Engineer: A tryptophan sits on a helix of Immunity protein 30 from Marininema mesophilum, in a site crowded with acidic residues. That is the target for this antibody Fv.

Target: MYLEIGWPDFFKRGNEMIDSMDLIKELKDISLLETEDQCIKFEEIFAELYKRDDAKEYLEDLLEVFDDDVEAEEVMWSLLHYIETMPLHLLYKKILFKIEYLLNNAEYWTETIHYRMLNDDEAREVYKILFDDSNDQTKSLVKDLLNKIKNEDAVRFESKVDYVLGE

Starting design: VH: EVQLQESGPSLVKPSQTLSLTCSVTGDSVTKHPMSWIRKFPGNKLEYMGYIKRSGGARYHPSLKSRISITRDTSKNQHYLQLSSVTTEDTATYYCANRHHQYWGEGTLVTVSA VL: DIVLTQSPATLSVTPGDSVSLSCRASQSVGNMLHWYQQKSHESPRLLIKYADMLESGIPSRFSGSGSGTDFTLSINSVETEDFGMYFCQQSYWGPRTFGGGTKLEIK

Backbone model:
Amino acid sequence: MYLEIGWPDFFKRGNEMIDSMDLIKELKDISLLETEDQCIKFEEIFAELYKRDDAKEYLEDLLEVFDDDVEAEEVMWSLLHYIETMPLHLLYKKILFKIEYLLNNAEYWTETIHYRMLNDDEAREVYKILFDDSNDQTKSLVKDLLNKIKNEDAVRFESKVDYVLGE
Amino acid sequence: EVQLQESGPSLVKPSQTLSLTCSVTGDSVTKHPMSWIRKFPGNKLEYMGYIKRSGGARYHPSLKSRISITRDTSKNQHYLQLSSVTTEDTATYYCANRHHQYWGEGTLVTVSA
Amino acid sequence: DIVLTQSPATLSVTPGDSVSLSCRASQSVGNMLHWYQQKSHESPRLLIKYADMLESGIPSRFSGSGSGTDFTLSINSVETEDFGMYFCQQSYWGPRTFGGGTKLEIK
């Protein structure tokens, strides 16, 4: 992914910065990335949010940008790598809070997030702690997801999934 | 587990419309973009198009004038229609999810007089 | 359309050999290049996604490498079940396209 430095500063309106929530709303509006212009705009907004370093405050809304209909998947990978720079406890707490939304709207990206979690020892430990504290509905959704991963590739994932689920 | 199965006629006459059904079990057609791919004699694969989770469709430009991909959420099925077929449309037709993790078994359609 | 050129067209090997299959794109596709196996009378099976990510359930003897225009699928110690067709596919902008395939056959 290439970010162009020196683009016009359309993140200002007169003397005021455009609010980060409005930028995230714009990301959601163009998230299907069906045109080259939408991809350029997505990357420009993303670069601006990256500079502001306030994404932790809007992580729930950033998670809603994932969408299985997205044409330019390389931009979804950039979003995924960005959220993975957040403190793991915050990230997985918000993912678990949004798990039903994510599974309904972005199952492919939700599975990708969980494959990456299972393959990272620290992430797996943090996730297990948060899973154990989750309510019954969240636990049921996560069990279905992780058991799907286990059933598709037991050689790589059975022990990791069983660990997280406490089985 | 997600399972996909194609069904439809195995023989179609030139100039007719080819109509195929993809039946989905184990998940909802509204959760995943679904695509159609065909394999010609000689092992050439062609991506035909897909239907978005939201219900809109995108098509390969070479087929855009003749192709329609739709779905019926109550039956958990999606459909391919290809109009004005010729013998060059003879192929094995597959349905798959957009990321191609799950494929149907494929159905051979022969176009001949 | 982005054209994917696979080589060789046919590769004859003995089980236990290690092999590499090439896919070249007519323009850069970044890492948006995927590999499929298709055996006789079966549907295609996804092996490698995004150039180098092994799909769930695929044996670790399969691996992928490359970016931009040049990509390689490697099979370490070919097994008898690996014989068949191999296709690359790109999912970069525009129409998705497949390569012409490489046939892996027993020597």

Analyst: Structures and outcomes here are all computed, with no assay behind them. Numbering runs sequentially along each chain. Antibody residues are marked heavy or light, and all others are the target's.

Engineer: How does heavy D27K + heavy P33K + light L54Y affect binding?

Analyst: Negatively, and the predicted loss is large. In the starting design, heavy D27 sits near the like-charged E107, heavy P33 rests against D68, and the light L54 backbone hydrogen-bonds to R156. Lysines seem suited to those acids, but the variant has no reliable placement, and no single edit can be blamed.

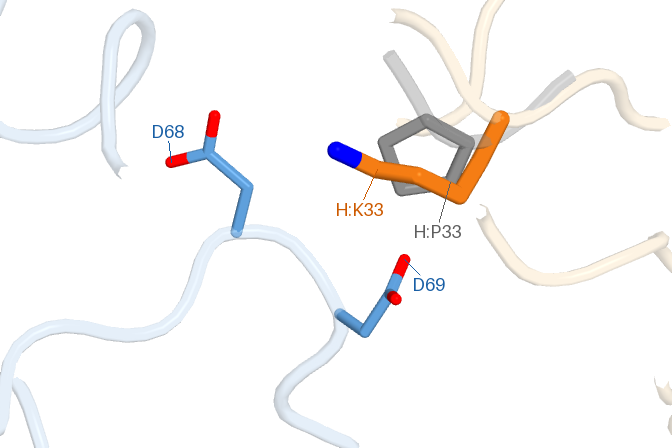
Heavy P33K beside D68 and D69, with the old side chain gray, the new one orange and target residues blue. These views use one predicted model apiece and draw its polar contacts as dashes; the text follows the consensus of the predictions, so the two can differ.

Engineer: What's the verdict on light E55I?

Analyst: Unfavorable: weaker predicted binding. This CDR-L2 glutamate only grazes D153 and R156, yet isoleucine leaves the binding geometry uncertain. Attraction to R156 may matter.

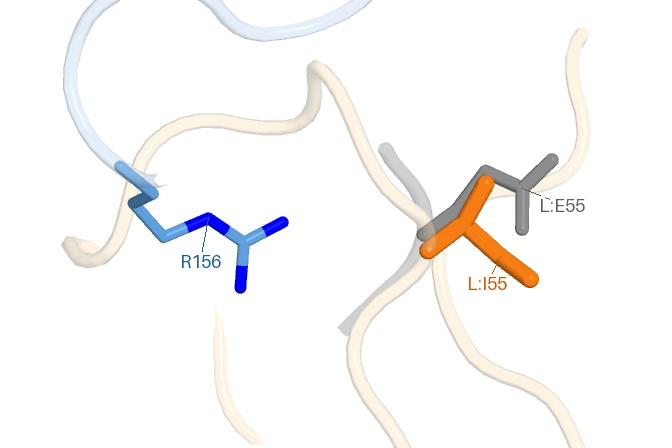
Light E55I near target R156.

Engineer: Can I order heavy H99R without losing binding?

Analyst: No, predicted binding drops sharply. Heavy H99, in CDR-H3, hydrogen-bonds to E73 and lies against Y108. Arginine yields no trustworthy complex, perhaps because this spot needs a ring more than a charge.

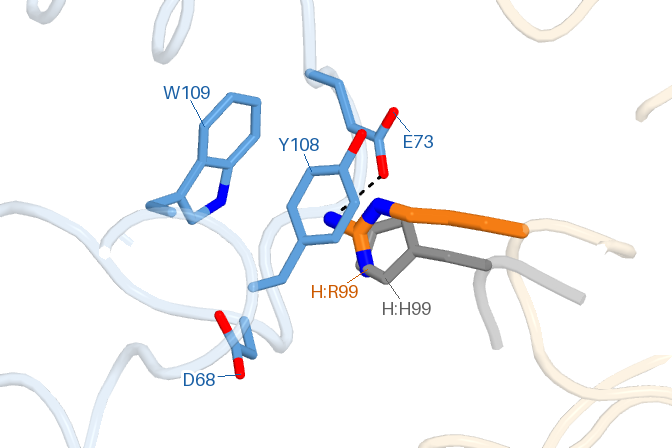
Heavy H99R with target D68, E73, Y108 and W109.

Engineer: What's the effect of heavy R98Y?

Analyst: Strongly negative, as modelled. Heavy R98 forms salt bridges with E71 and E73 and hydrogen-bonds to the V70 backbone. Tyrosine has no dependable placement; a bulky neutral ring probably suits this acidic loop poorly.

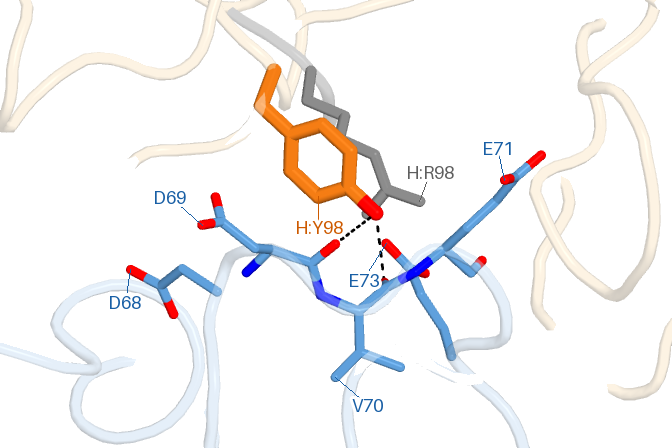
Heavy R98Y with target D68, D69, V70, E71 and E73.

Engineer: And the verdict on heavy Q101I?

Analyst: Unfavorable: binding is predicted to weaken. The glutamine leans on Y108, and with isoleucine the docking becomes doubtful. Branching may fit badly, but the contacts don't settle it.

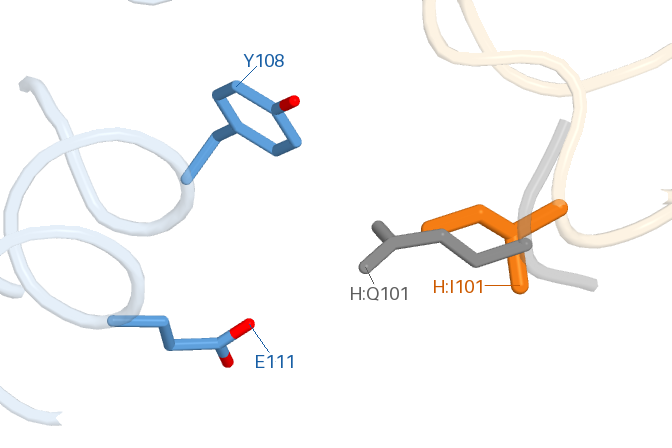
Heavy Q101I near target Y108 and E111.

Engineer: Is heavy S54R + heavy R98K safe to order?

Analyst: Yes, predicted binding improves, making this the best design so far. In CDR-H2, heavy S54 hydrogen-bonds to D69; arginine keeps the backbone bond and adds salt bridges to D67 and D69. Heavy K98 gives up the E71 and E73 bridges but bonds to the backbones of D68 and V70. Both put positive charge against the acidic loop, though their contributions can't be separated.

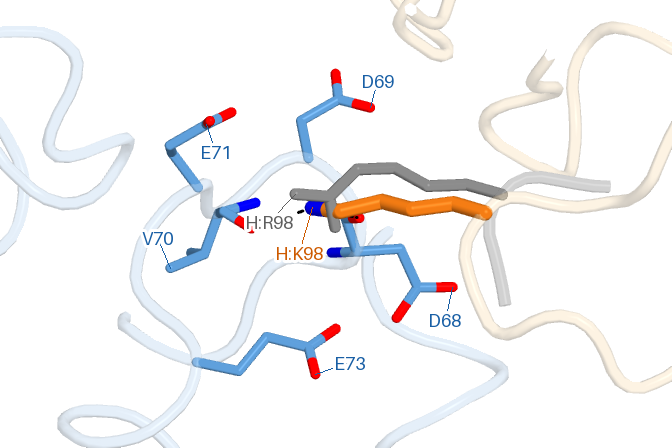
Heavy R98K with target D68, D69, V70, E71 and E73.

Engineer: Building on that, what does heavy R53K + heavy R54W + light W93I do?

Analyst: Its predicted effect is strongly negative. Heavy R53 spans D67, D69 and N105, heavy R54 pairs with both aspartates, and light W93 covers E36 and C39. With all three replaced, no convincing complex emerges. Lost charge pairing is one possible cause.

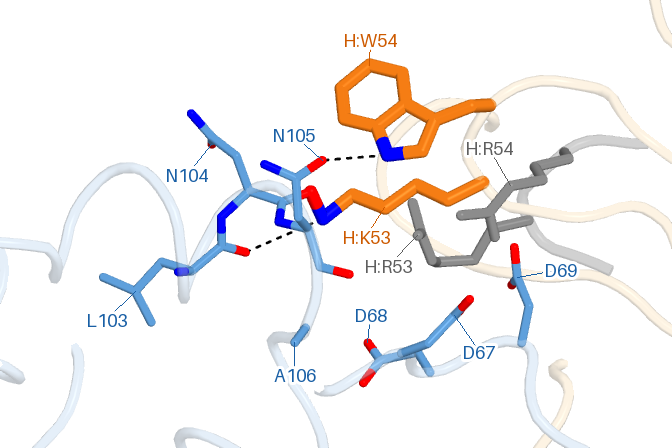
Heavy R53K + heavy R54W with target D67 to D69 and L103 to A106.

Engineer: What's the verdict on heavy H99F?

Analyst: Favorable: stronger predicted binding, so it joins the best design so far. Phenylalanine drops the hydrogen bond to E73 but nestles against D68, E73 and Y108, while light Y50 gains packing with E73. Given the arginine result, aromatic packing seems to count most here.

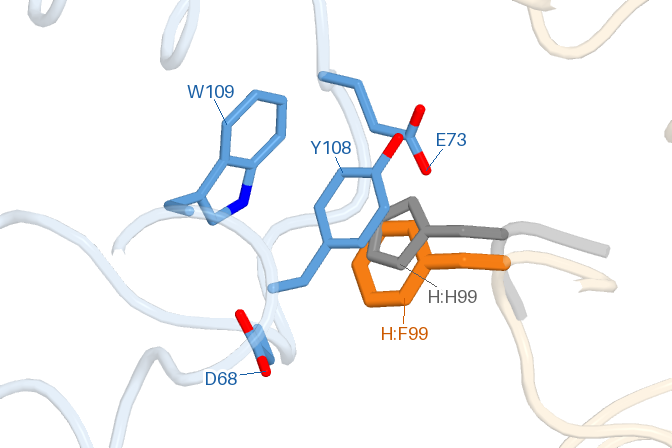
Heavy H99F with target D68, E73, Y108 and W109.

Engineer: Can I order light N31F without worry?

Analyst: Yes, binding is expected to improve, and the edit carries forward. The CDR-L1 asparagine has no lasting contact, whereas phenylalanine lies against E74 and W77. Covering more of the tryptophan plausibly helps, even though heavy R53 loses a salt bridge with D69.

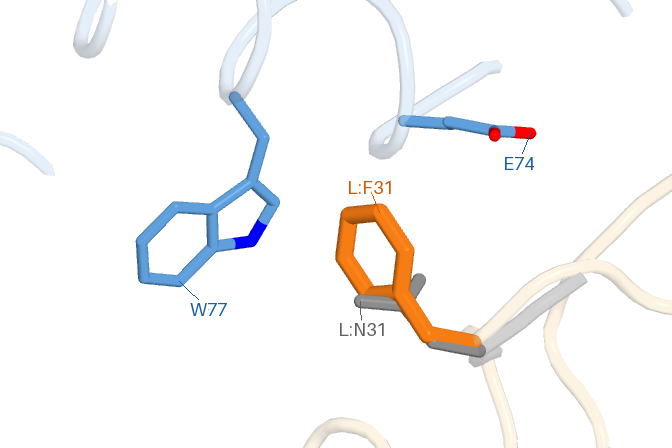
Light N31F beside target E74 and W77.

Engineer: Light G30K?

Analyst: Neutral, by prediction, so glycine stays. It has no steady contact, and lysine adds a salt bridge to E74. However, heavy R58 loses its bridge to E71, among other shifts, which may cancel the gain.

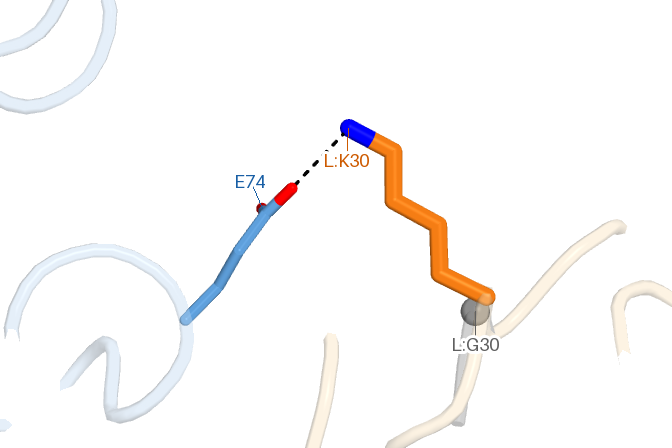
Light G30K beside target E74.

Engineer: How is heavy K31R judged?

Analyst: Indifferent: no real predicted change, and it isn't kept. The CDR-H1 lysine's salt bridge with E107 gives way to a hydrogen bond with N104, while heavy H32 picks up E107. It looks like an even trade.

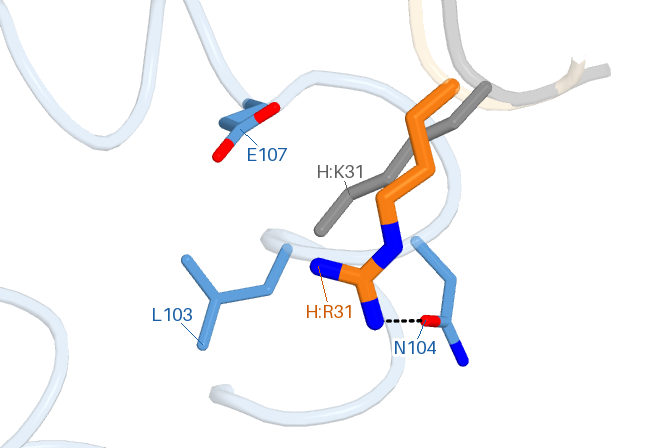
Heavy K31R with target L103, N104 and E107.

Engineer: Can I order heavy K31R + light Y92V + light W93M without losing binding?

Analyst: Yes, predicted binding holds steady, though the best design so far stays unchanged. This time heavy R31 keeps the E107 bridge and bonds to the L103 backbone. In CDR-L3, valine skims E74 as tyrosine does, and methionine retains tryptophan's contacts with E34, T35 and E36 but not C39. Those rings appear replaceable in this combination.

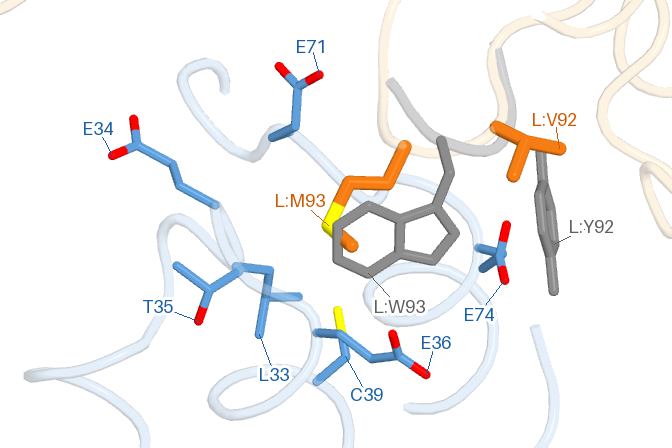
Light W93M + light Y92V with target L33 to E36, C39, E71 and E74.

Engineer: What's the effect of light K49L?

Analyst: Negative, with a large predicted loss. Either residue at this framework position only brushes Y108, but elsewhere heavy P33 loses D68, heavy R53 its D67 bridge, and heavy R54 its contact with L32. The lysine may support the interface indirectly; its own contacts don't explain the drop.

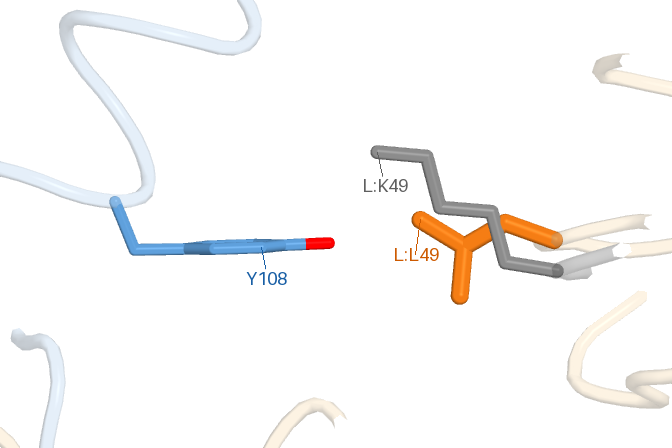
Light K49L near target Y108.

Engineer: What's the verdict on heavy R54K + heavy R58K?

Analyst: Indifferent: predicted binding hardly moves, and the variant is set aside. Heavy K54 keeps the D67 bridge and the backbone bond to D69, but loses the D69 bridge and L32 packing. Heavy K58 scarcely reaches E34 and E71, both of which arginine bridges. Those lost pairs seem dispensable here.

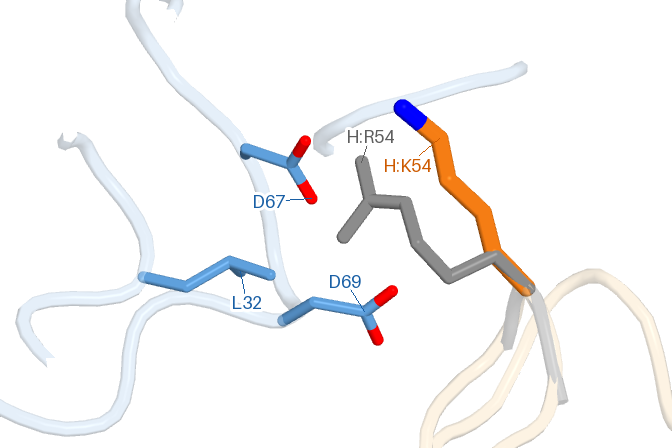
Heavy R54K with target L32, D67 and D69.

Engineer: Is heavy H32K + heavy M34W + heavy R58K safe to order?

Analyst: Yes, binding is predicted to improve, and all three are kept. Heavy H32 barely meets E107; lysine forms a salt bridge there, taking over from heavy K31, despite the nearby positive K148. Heavy position 34 has no steady contact before or after, and heavy K58 again gives up its bridges. No edit is tested alone, so the credit stays with the set.

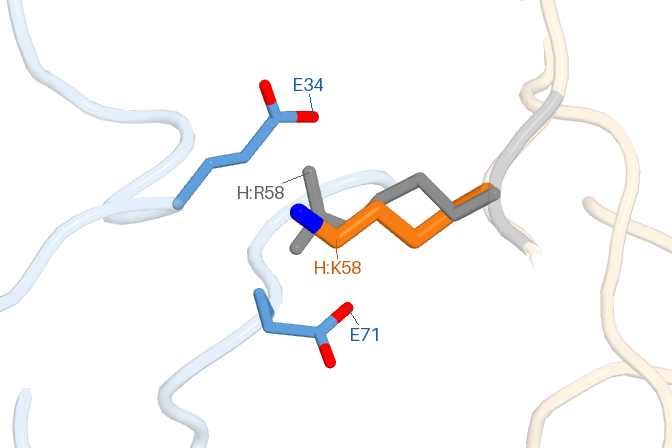
Heavy R58K near target E34 and E71.

Engineer: Which design comes out best overall?

Analyst: That one, with a confident interface and far stronger predicted binding than the start. It carries heavy H32K + M34W + S54R + R58K + R98K + H99F and light N31F.

Final design: VH: EVQLQESGPSLVKPSQTLSLTCSVTGDSVTKKPWSWIRKFPGNKLEYMGYIKRRGGAKYHPSLKSRISITRDTSKNQHYLQLSSVTTEDTATYYCANKFHQYWGEGTLVTVSA VL: DIVLTQSPATLSVTPGDSVSLSCRASQSVGFMLHWYQQKSHESPRLLIKYADMLESGIPSRFSGSGSGTDFTLSINSVETEDFGMYFCQQSYWGPRTFGGGTKLEIK

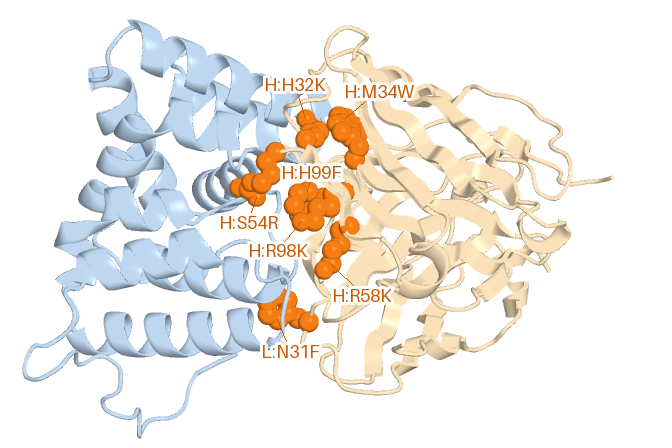
The final complex, target pale blue and binder pale orange, with side chains that differ from the start as orange spheres.

Engineer: So what does this target want from a binder?

Analyst: The predictions favor positive side chains around its acids: heavy K52 at E34, heavy R53, R54 and K98 along the D67 to V70 loop, and heavy K32 at E107. They favor aromatic rings against Y108 and W77, supplied by heavy F99, light F31 and light Y50.

Positive charge doesn't help everywhere: it adds nothing at light 30, and arginine fares badly at heavy 99. Avoid tyrosine at heavy 98, and keep heavy Q101, light K49 and light E55, since aliphatic replacements weaken predicted binding even where direct contact is slight.